Side-chain changes in a nanobody designed against a Synechococcus STAS domain

The target was a STAS domain-containing protein from an unclassified Synechococcus, possibly just one domain of it. The site was a largely hydrophobic patch formed by helices and neighbouring loops.

Target sequence: MSSVHVLSPTGILNGESGEALEEQIRTALESTTSPLLVDCSALTFMDSSGFGHLVVALKLARQQQRDLFLCGLSAQLLMVLQLTGTDKVFRMFESRQDCEDSLAATS

Starting nanobody sequence: QVKLEESGGGLVQAGRSLRLSCAASEHLLNFDKMGWFRQAPGKERESVAVISRDGRSTSYADSVKGRFTISRDNAKKTLYLQMNSLKPEDTAVYYCAALSLSSGMKISWGQGTQVTVSS

This is the structural model for those sequences.
């Protein structure tokens, strides 16, 4: 049984969809105490505005001492995170199942 | 269209050095970040070293700190990776990468150059 709250954006993460994702994260932080997982497996692209919203969402979660994880990043999106150094601030998993397995092993 | 071409790879004995070069088709200041990545057989591509646009900020993977140095020569449009004290674990295809945030977070990749370190 999953102990993580999953958000599954699709298509292109841009300024509009990034803002919507950020608001979904704000709402989830208020409505649950579970760690949050953004499953990126259905994303095809992320522009600079969408990336900015994702970083803001991480900051919001960290300010509340809550976990925000990523999974399912395409190779190109993962490399964007690595080149910007933000891979060091996100905890990332290959899949949703890997995230769930990791959390179960530590509880 | 940005083109990146790596060179300088090869077969080298452990403990020796190699210098990789990455020639870009345009001025390096057009990119927000540049870096070197590597991929060993059966493994995911991993970051090796990253350098900022102005060259003042660098970062390295823990496994290469103190042995590898990233640098850039804007006049030659070339990114470098000096690899000292090579180990068999450094065997991989090495890729040059350039990130442009103004292009919708697009990474341009080279085709890679093989580095093989024998004991």

Residues are numbered sequentially along each chain, not by an antibody scheme. At the outset, binder framework residues F37, R45, S47 and W109 together covered target M79, Q82 and L83. Binder V50 in CDR2 and L99 in CDR3 also met target L83. Further along CDR3, I107 lay against target M79, V80 and L83, and M105 against D47, S48, F51 and V80.

Each round changed the best design so far, called the parent. All structures and effects came from calculation, and none was measured experimentally.

1. The predicted effect of K33→M/M105→I was negative. In the parent, K33 in CDR1 only grazed target L83, whereas M105 reached from CDR3 to target F51, V80 and their neighbours. Isoleucine branches close to the backbone and may have lacked methionine's reach, but the variant could not be placed reliably, and neither change could be blamed individually.

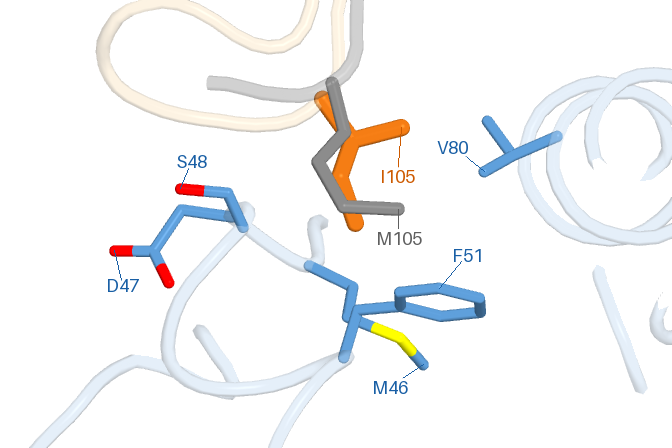
M105→I overlaid on the parent's pose, with the old side chain in gray, the new one in orange and target residues, including D47, S48, F51 and V80, in blue. Only one of the repeated predictions is pictured each time, with dashes for its possible hydrogen bonds; the text goes by what most predictions agree on, which may be fewer bonds.

2. L101→Q/M105→W/K106→R, all in CDR3, had a positive predicted effect and became the parent. Q101 hydrogen-bonded to target S48, which leucine had only brushed. W105 kept methionine's contacts and added target T84, while R106 rested on target F45, where lysine had found no steady partner. Binder K33 also gained target T84, and binder L99 gained V80. A broad ring plausibly suited the hydrophobic surface and an amide the serine hydroxyl, though the credit could not be divided.

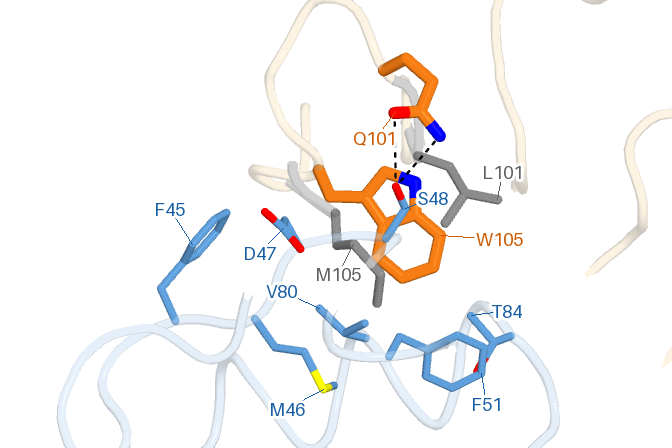
M105→W and L101→Q beside target F45, D47, S48, F51, V80 and T84.

3. For K33→Y in CDR1, the predicted effect was strongly negative. Lysine had lain against target L83 and T84, and with tyrosine the binding geometry became uncertain. In this parent's surroundings, a rigid ring may not have fitted where a flexible chain had.

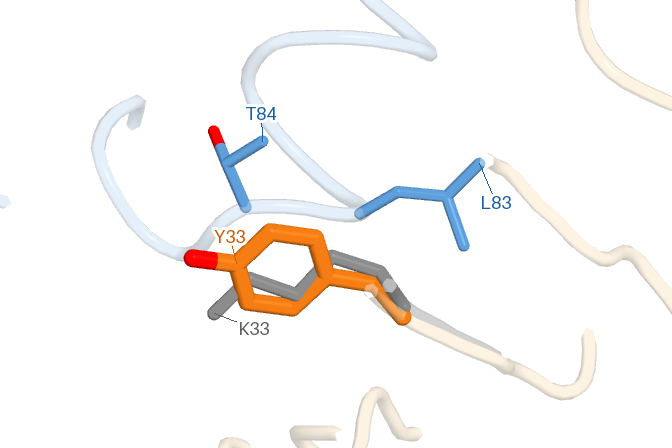
K33→Y overlaid on the parent's pose, near target L83 and T84.

4. Q101→F/I107→L in CDR3 gave a large negative predicted effect, with no dependable model of the complex. Phenylalanine could not supply glutamine's hydrogen bond to target S48. Leucine kept isoleucine's size but moved its branch point, possibly spoiling the fit against target M79, V80 and L83.

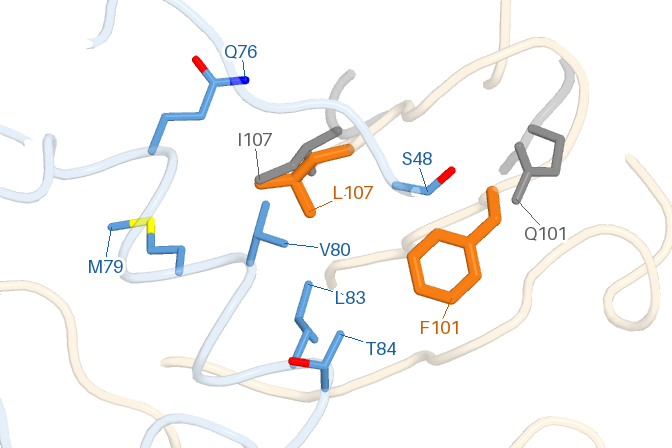
I107→L and Q101→F with target S48, M79, V80 and L83.

5. With L99→Y, the predicted effect was strongly negative. This CDR3 leucine had sat against target V80 and L83 in the middle of the patch. The variant had no reliable placement, suggesting that a larger ring with a polar tip was hard to accommodate among those aliphatic side chains.

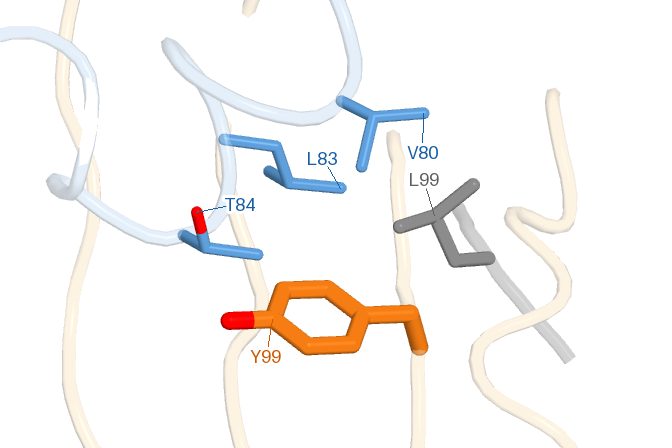
L99→Y facing target V80, L83 and T84.

6. K33→R/M34→P/G104→K was predicted to have a strongly negative effect. In CDR1, K33 had contacted target L83 and T84 while M34 skimmed L83, and G104 in CDR3 had just reached target F45 and D47. No trustworthy complex emerged. Introducing proline and removing glycine both restrict the backbone, so altered loop shapes were one possible cause.

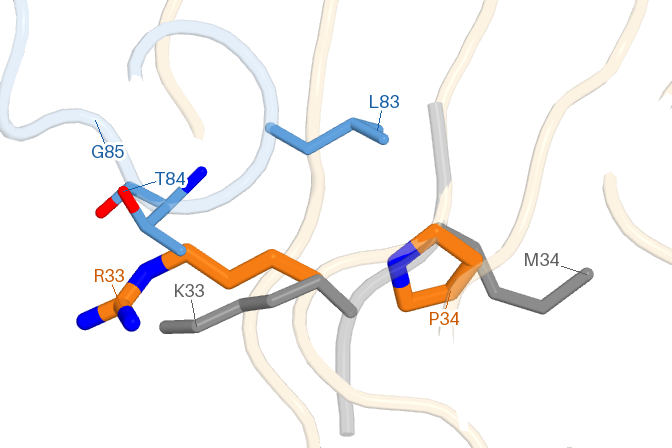
K33→R and M34→P superimposed on the parent's pose, by target L83, T84 and G85.

7. The predicted effect of K33→Y/V50→T was positive, and both changes were carried forward. Y33 in CDR1 met target L83 and T84, and T50 in CDR2 met L83, just as their predecessors had, so the contacts did not explain the gain. This variant differed from that of round 3 only at position 50, however, so threonine made the difference when tyrosine was present. Similar to valine in size but more polar, it may have been a better neighbour for the tyrosine.

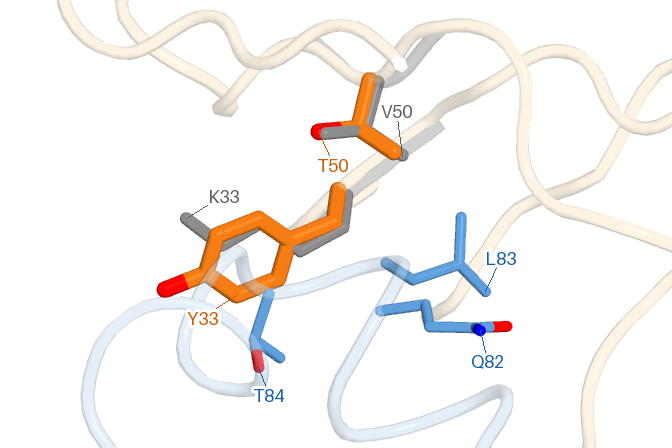
K33→Y and V50→T around target Q82, L83 and T84.

8. T50→L in CDR2 produced a large negative predicted effect. Threonine had touched target L83, and with leucine the nanobody's position was unresolved. Since both valine and threonine had been accommodated here, the longer side chain probably crowded the space beside L83.

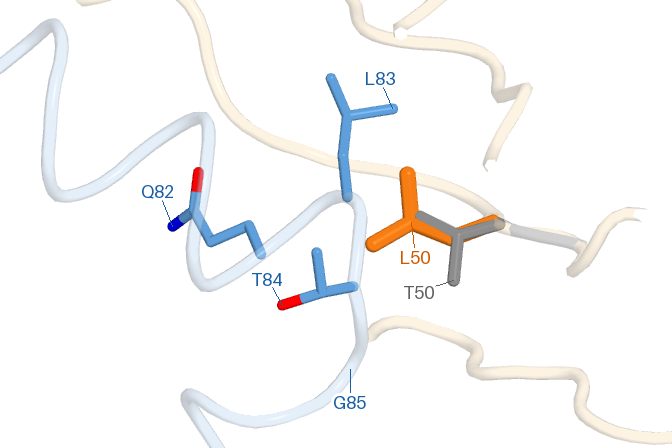
T50→L overlaid on the parent's pose, next to target Q82, L83, T84 and G85.

9. For Y33→K/W105→M/I107→L, the effect was computed to be strongly negative. The restored K33 and M105 both lacked contact with target T84, although methionine picked up target M46. L107 kept isoleucine's partners. Elsewhere, binder S47 left target Q82, and binder Q101 lost its hydrogen bond to target S48. These wider losses suggested a shift in how the nanobody sat.

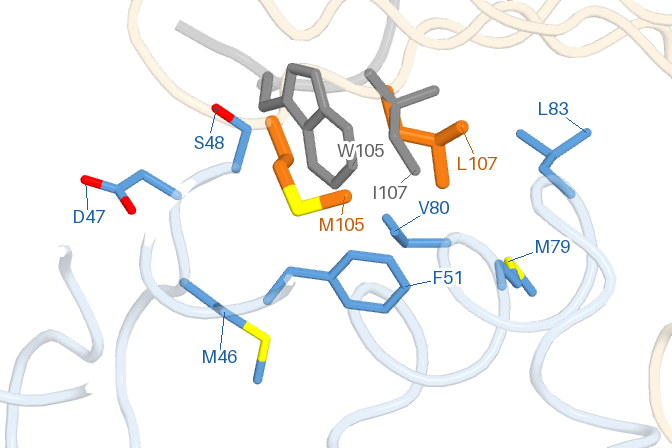
W105→M and I107→L among target M46, F51, M79, V80 and L83.

10. T50→D/G104→V had a strongly negative predicted effect and left the binding mode undefined. Aspartate would have put a charge where T50 met hydrophobic target L83, and burying a charge is costly. Valine may also have strained CDR3 where glycine had passed lightly by target F45 and D47.

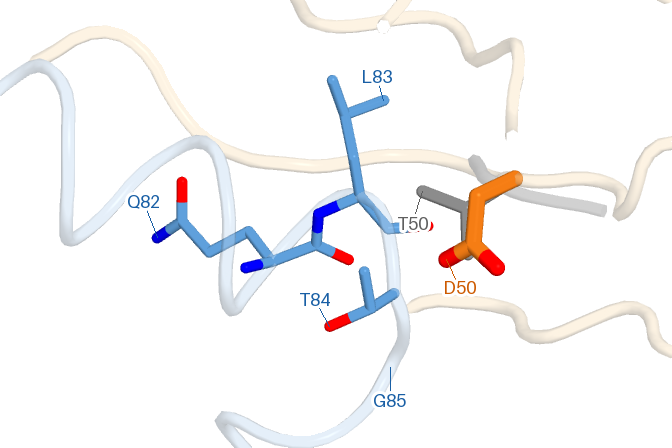
T50→D beside target Q82, L83, T84 and G85.

11. The predicted effect of Y33→R/T50→P/I107→W was strongly negative. The original residues, one from each CDR, had converged on target L83, and their replacements yielded no credible arrangement. Added charge, a constrained backbone or excess bulk could each have disturbed that cluster.

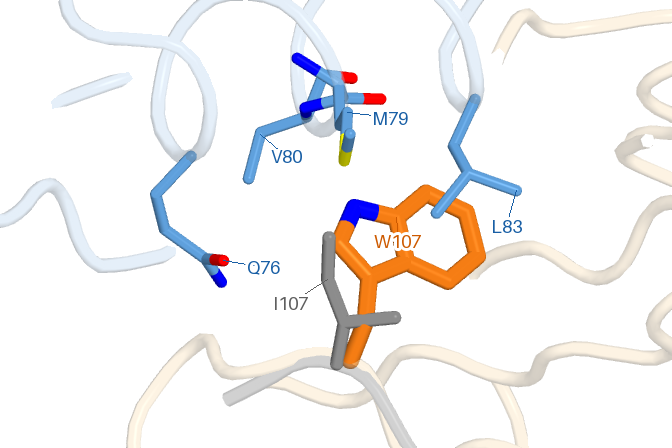
I107→W superimposed on the parent's pose, against target Q76, M79, V80 and L83.

12. W105→I in CDR3 brought a large negative predicted effect. Tryptophan had spanned target D47, S48, F51, V80 and T84, whereas the isoleucine variant could not be positioned with confidence. Together with round 1, this suggested that the position needed reach as well as hydrophobicity.

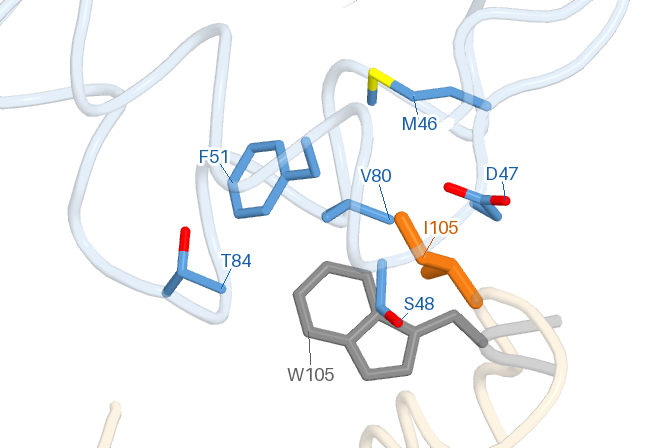
W105→I with target D47, S48, F51, V80 and T84.

13. With Y33→N in CDR1, the predicted effect was strongly negative. Asparagine still touched target L83 and T84 and even hydrogen-bonded to the L83 backbone, but the bond between binder Q101 and target S48 disappeared. The new bond apparently did not make up for that loss and for the missing aromatic surface.

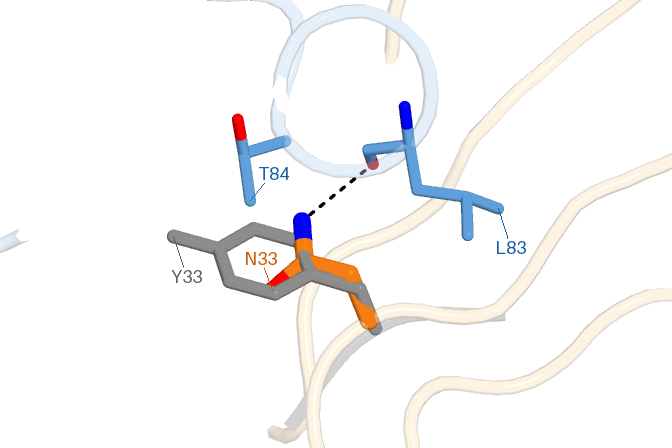
Y33→N next to target L83 and T84.

14. G104→Q/R106→V/I107→Y in CDR3 was strongly negative in its predicted effect, and the new contacts could not be established. Glutamine removed glycine's flexibility near target F45 and D47. Valine may have been too short to replace arginine against target F45, and tyrosine too large for isoleucine's place on M79, V80 and L83.

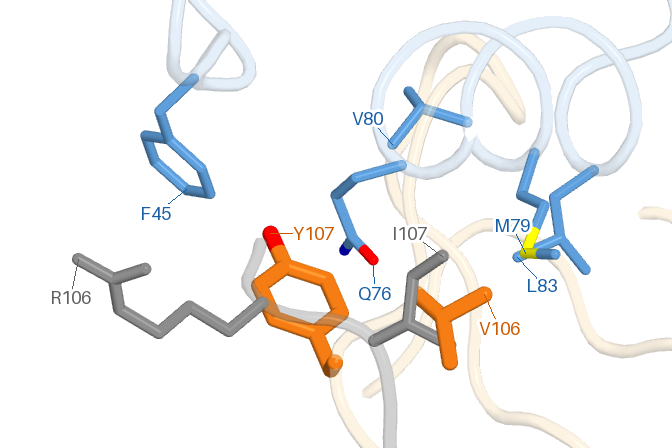
I107→Y and R106→V overlaid on the parent's pose, with target F45, M79, V80 and L83.

15. G35→L/L99→I gave a strongly negative predicted effect. G35 in CDR1 had been in marginal contact with target L83, which binder L99 contacted along with V80. The modelled complex was unreliable, but bulk at 35 or different branching at 99 could have obstructed the space that L83 occupied.

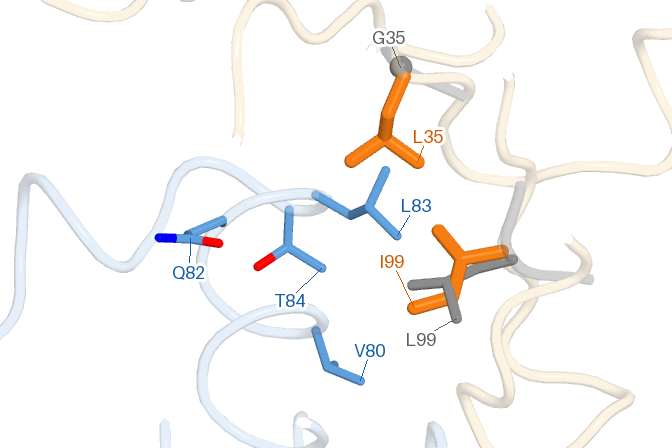
L99→I and G35→L laid over the parent's pose, around target V80, Q82, L83 and T84.

16. For S59→N in CDR2, the predicted effect was positive, and the variant became the parent. Serine had only skimmed target Q82 and G85, while asparagine settled against target K88. This lone change suggested that a slightly longer, neutral polar side chain suited the charged edge of the site.

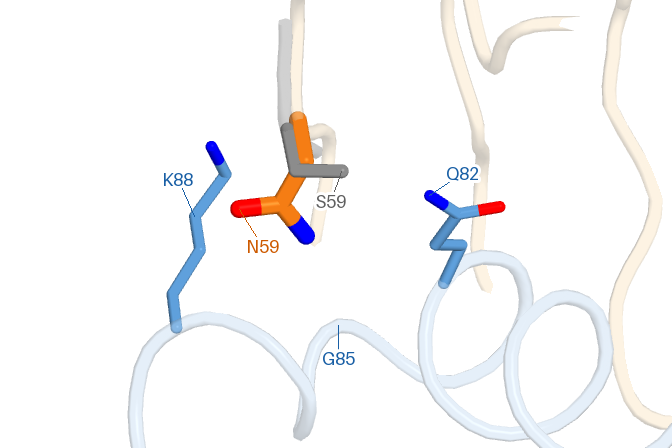
S59→N near target Q82, G85 and K88.

17. Y33→L/N59→Q/W105→R had a large negative predicted effect, with no well-defined placement. It removed the aromatic rings that met target T84 and lengthened the amide beside target K88. Arginine's charge near hydrophobic target F51 and V80 was a plausible liability, though it was not tested separately.

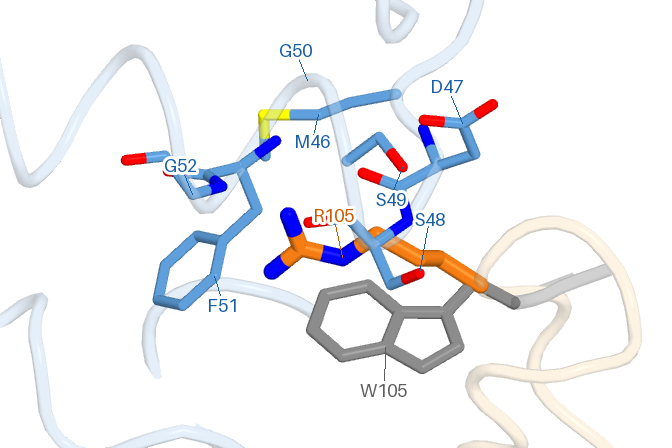
W105→R overlaid on the parent's pose, alongside target M46, D47, S48 and F51.

18. The predicted effect of Y33→N/N59→D/G104→P was strongly negative. N33 hydrogen-bonded to the target L83 backbone but lost T84. D59 formed a salt bridge with target K88 while approaching the like charge of target D87. In CDR3, P104 leaned on target F45, S103 touched and hydrogen-bonded to target D47, and W105 made a backbone-to-backbone hydrogen bond with target M46. Meanwhile, binder L99 lost target L83, and binder Q101 lost its bond to S48. These losses and the possible repulsion seemingly outweighed the additions.

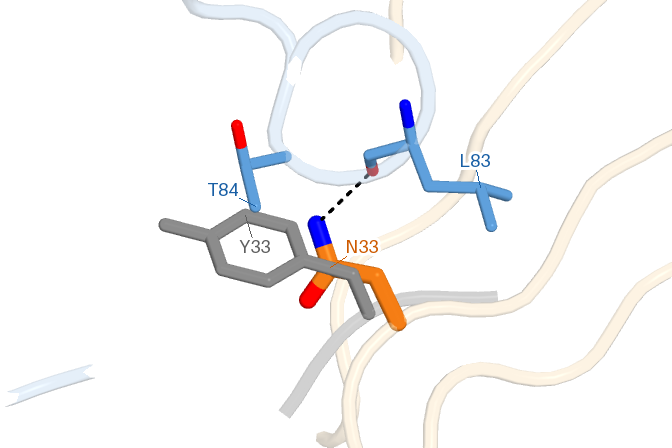
Y33→N facing target L83 and T84.

19. G35→A/L99→I was computed to have a strongly negative effect, and its interface was uncertain. Even a methyl group in CDR1 may have crowded target L83, or isoleucine in CDR3 may have failed to reproduce leucine's fit on V80 and L83. Because round 15 also contained L99→I, these explanations remained entangled.

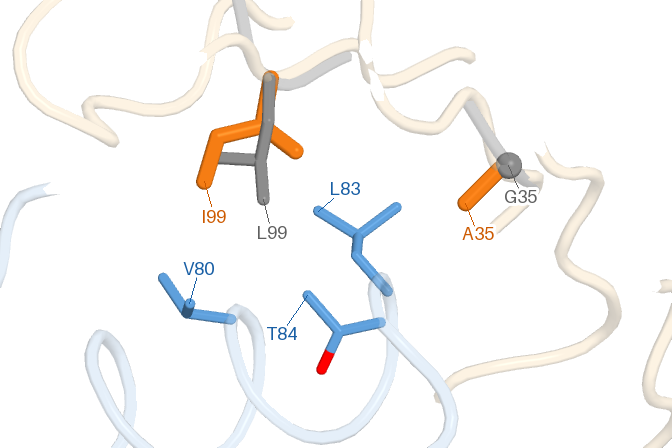
L99→I and G35→A superimposed on the parent's pose, by target V80, L83 and T84.

The best design came from round 16 and carried K33→Y/V50→T/S59→N/L101→Q/M105→W/K106→R. Relative to the start, the combined predicted effect was strongly positive, and the interface was modelled with confidence.

Final nanobody sequence: QVKLEESGGGLVQAGRSLRLSCAASEHLLNFDYMGWFRQAPGKERESVATISRDGRSTNYADSVKGRFTISRDNAKKTLYLQMNSLKPEDTAVYYCAALSQSSGWRISWGQGTQVTVSS

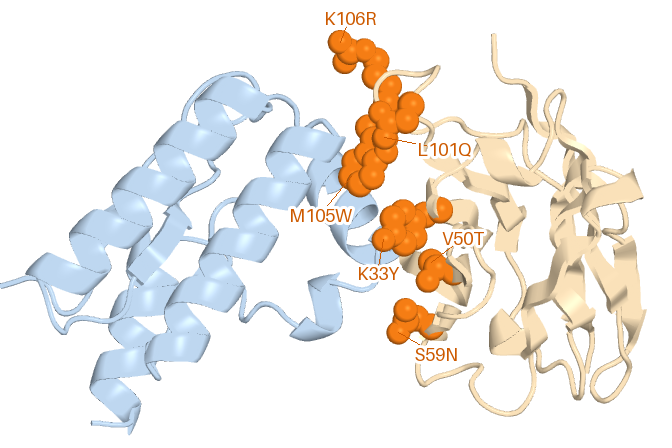
The final complex, with the target in pale blue, the binder in pale orange and the side chains that differ from the start as orange spheres.

The predictions favored a binder that closely enclosed target L83 and covered neighbouring M79 and V80. Binder F37, A97, L99, I107 and W109 supplied the hydrophobic surface, joined by tyrosine at 33 when the small, polar threonine occupied 50. A broad aromatic side chain at binder position 105 linked target F51 with V80 and T84. Around the rim, the preferred binder offered neutral amides, Q101 for target S48 and N59 for target K88, with the long R106 against target F45 and the small S47 against Q82.

The predictions disfavored leucine at binder position 50, tyrosine at 99, isoleucine at 105, asparagine at 33, and Y33 combined with V50. Replacing binder G35, G104 or I107, or introducing proline or aspartate, also fared poorly, although only ever alongside other changes. Extra hydrogen bonds or a salt bridge brought no net predicted benefit in variants that gave up established contacts, such as the bond from binder Q101 to target S48.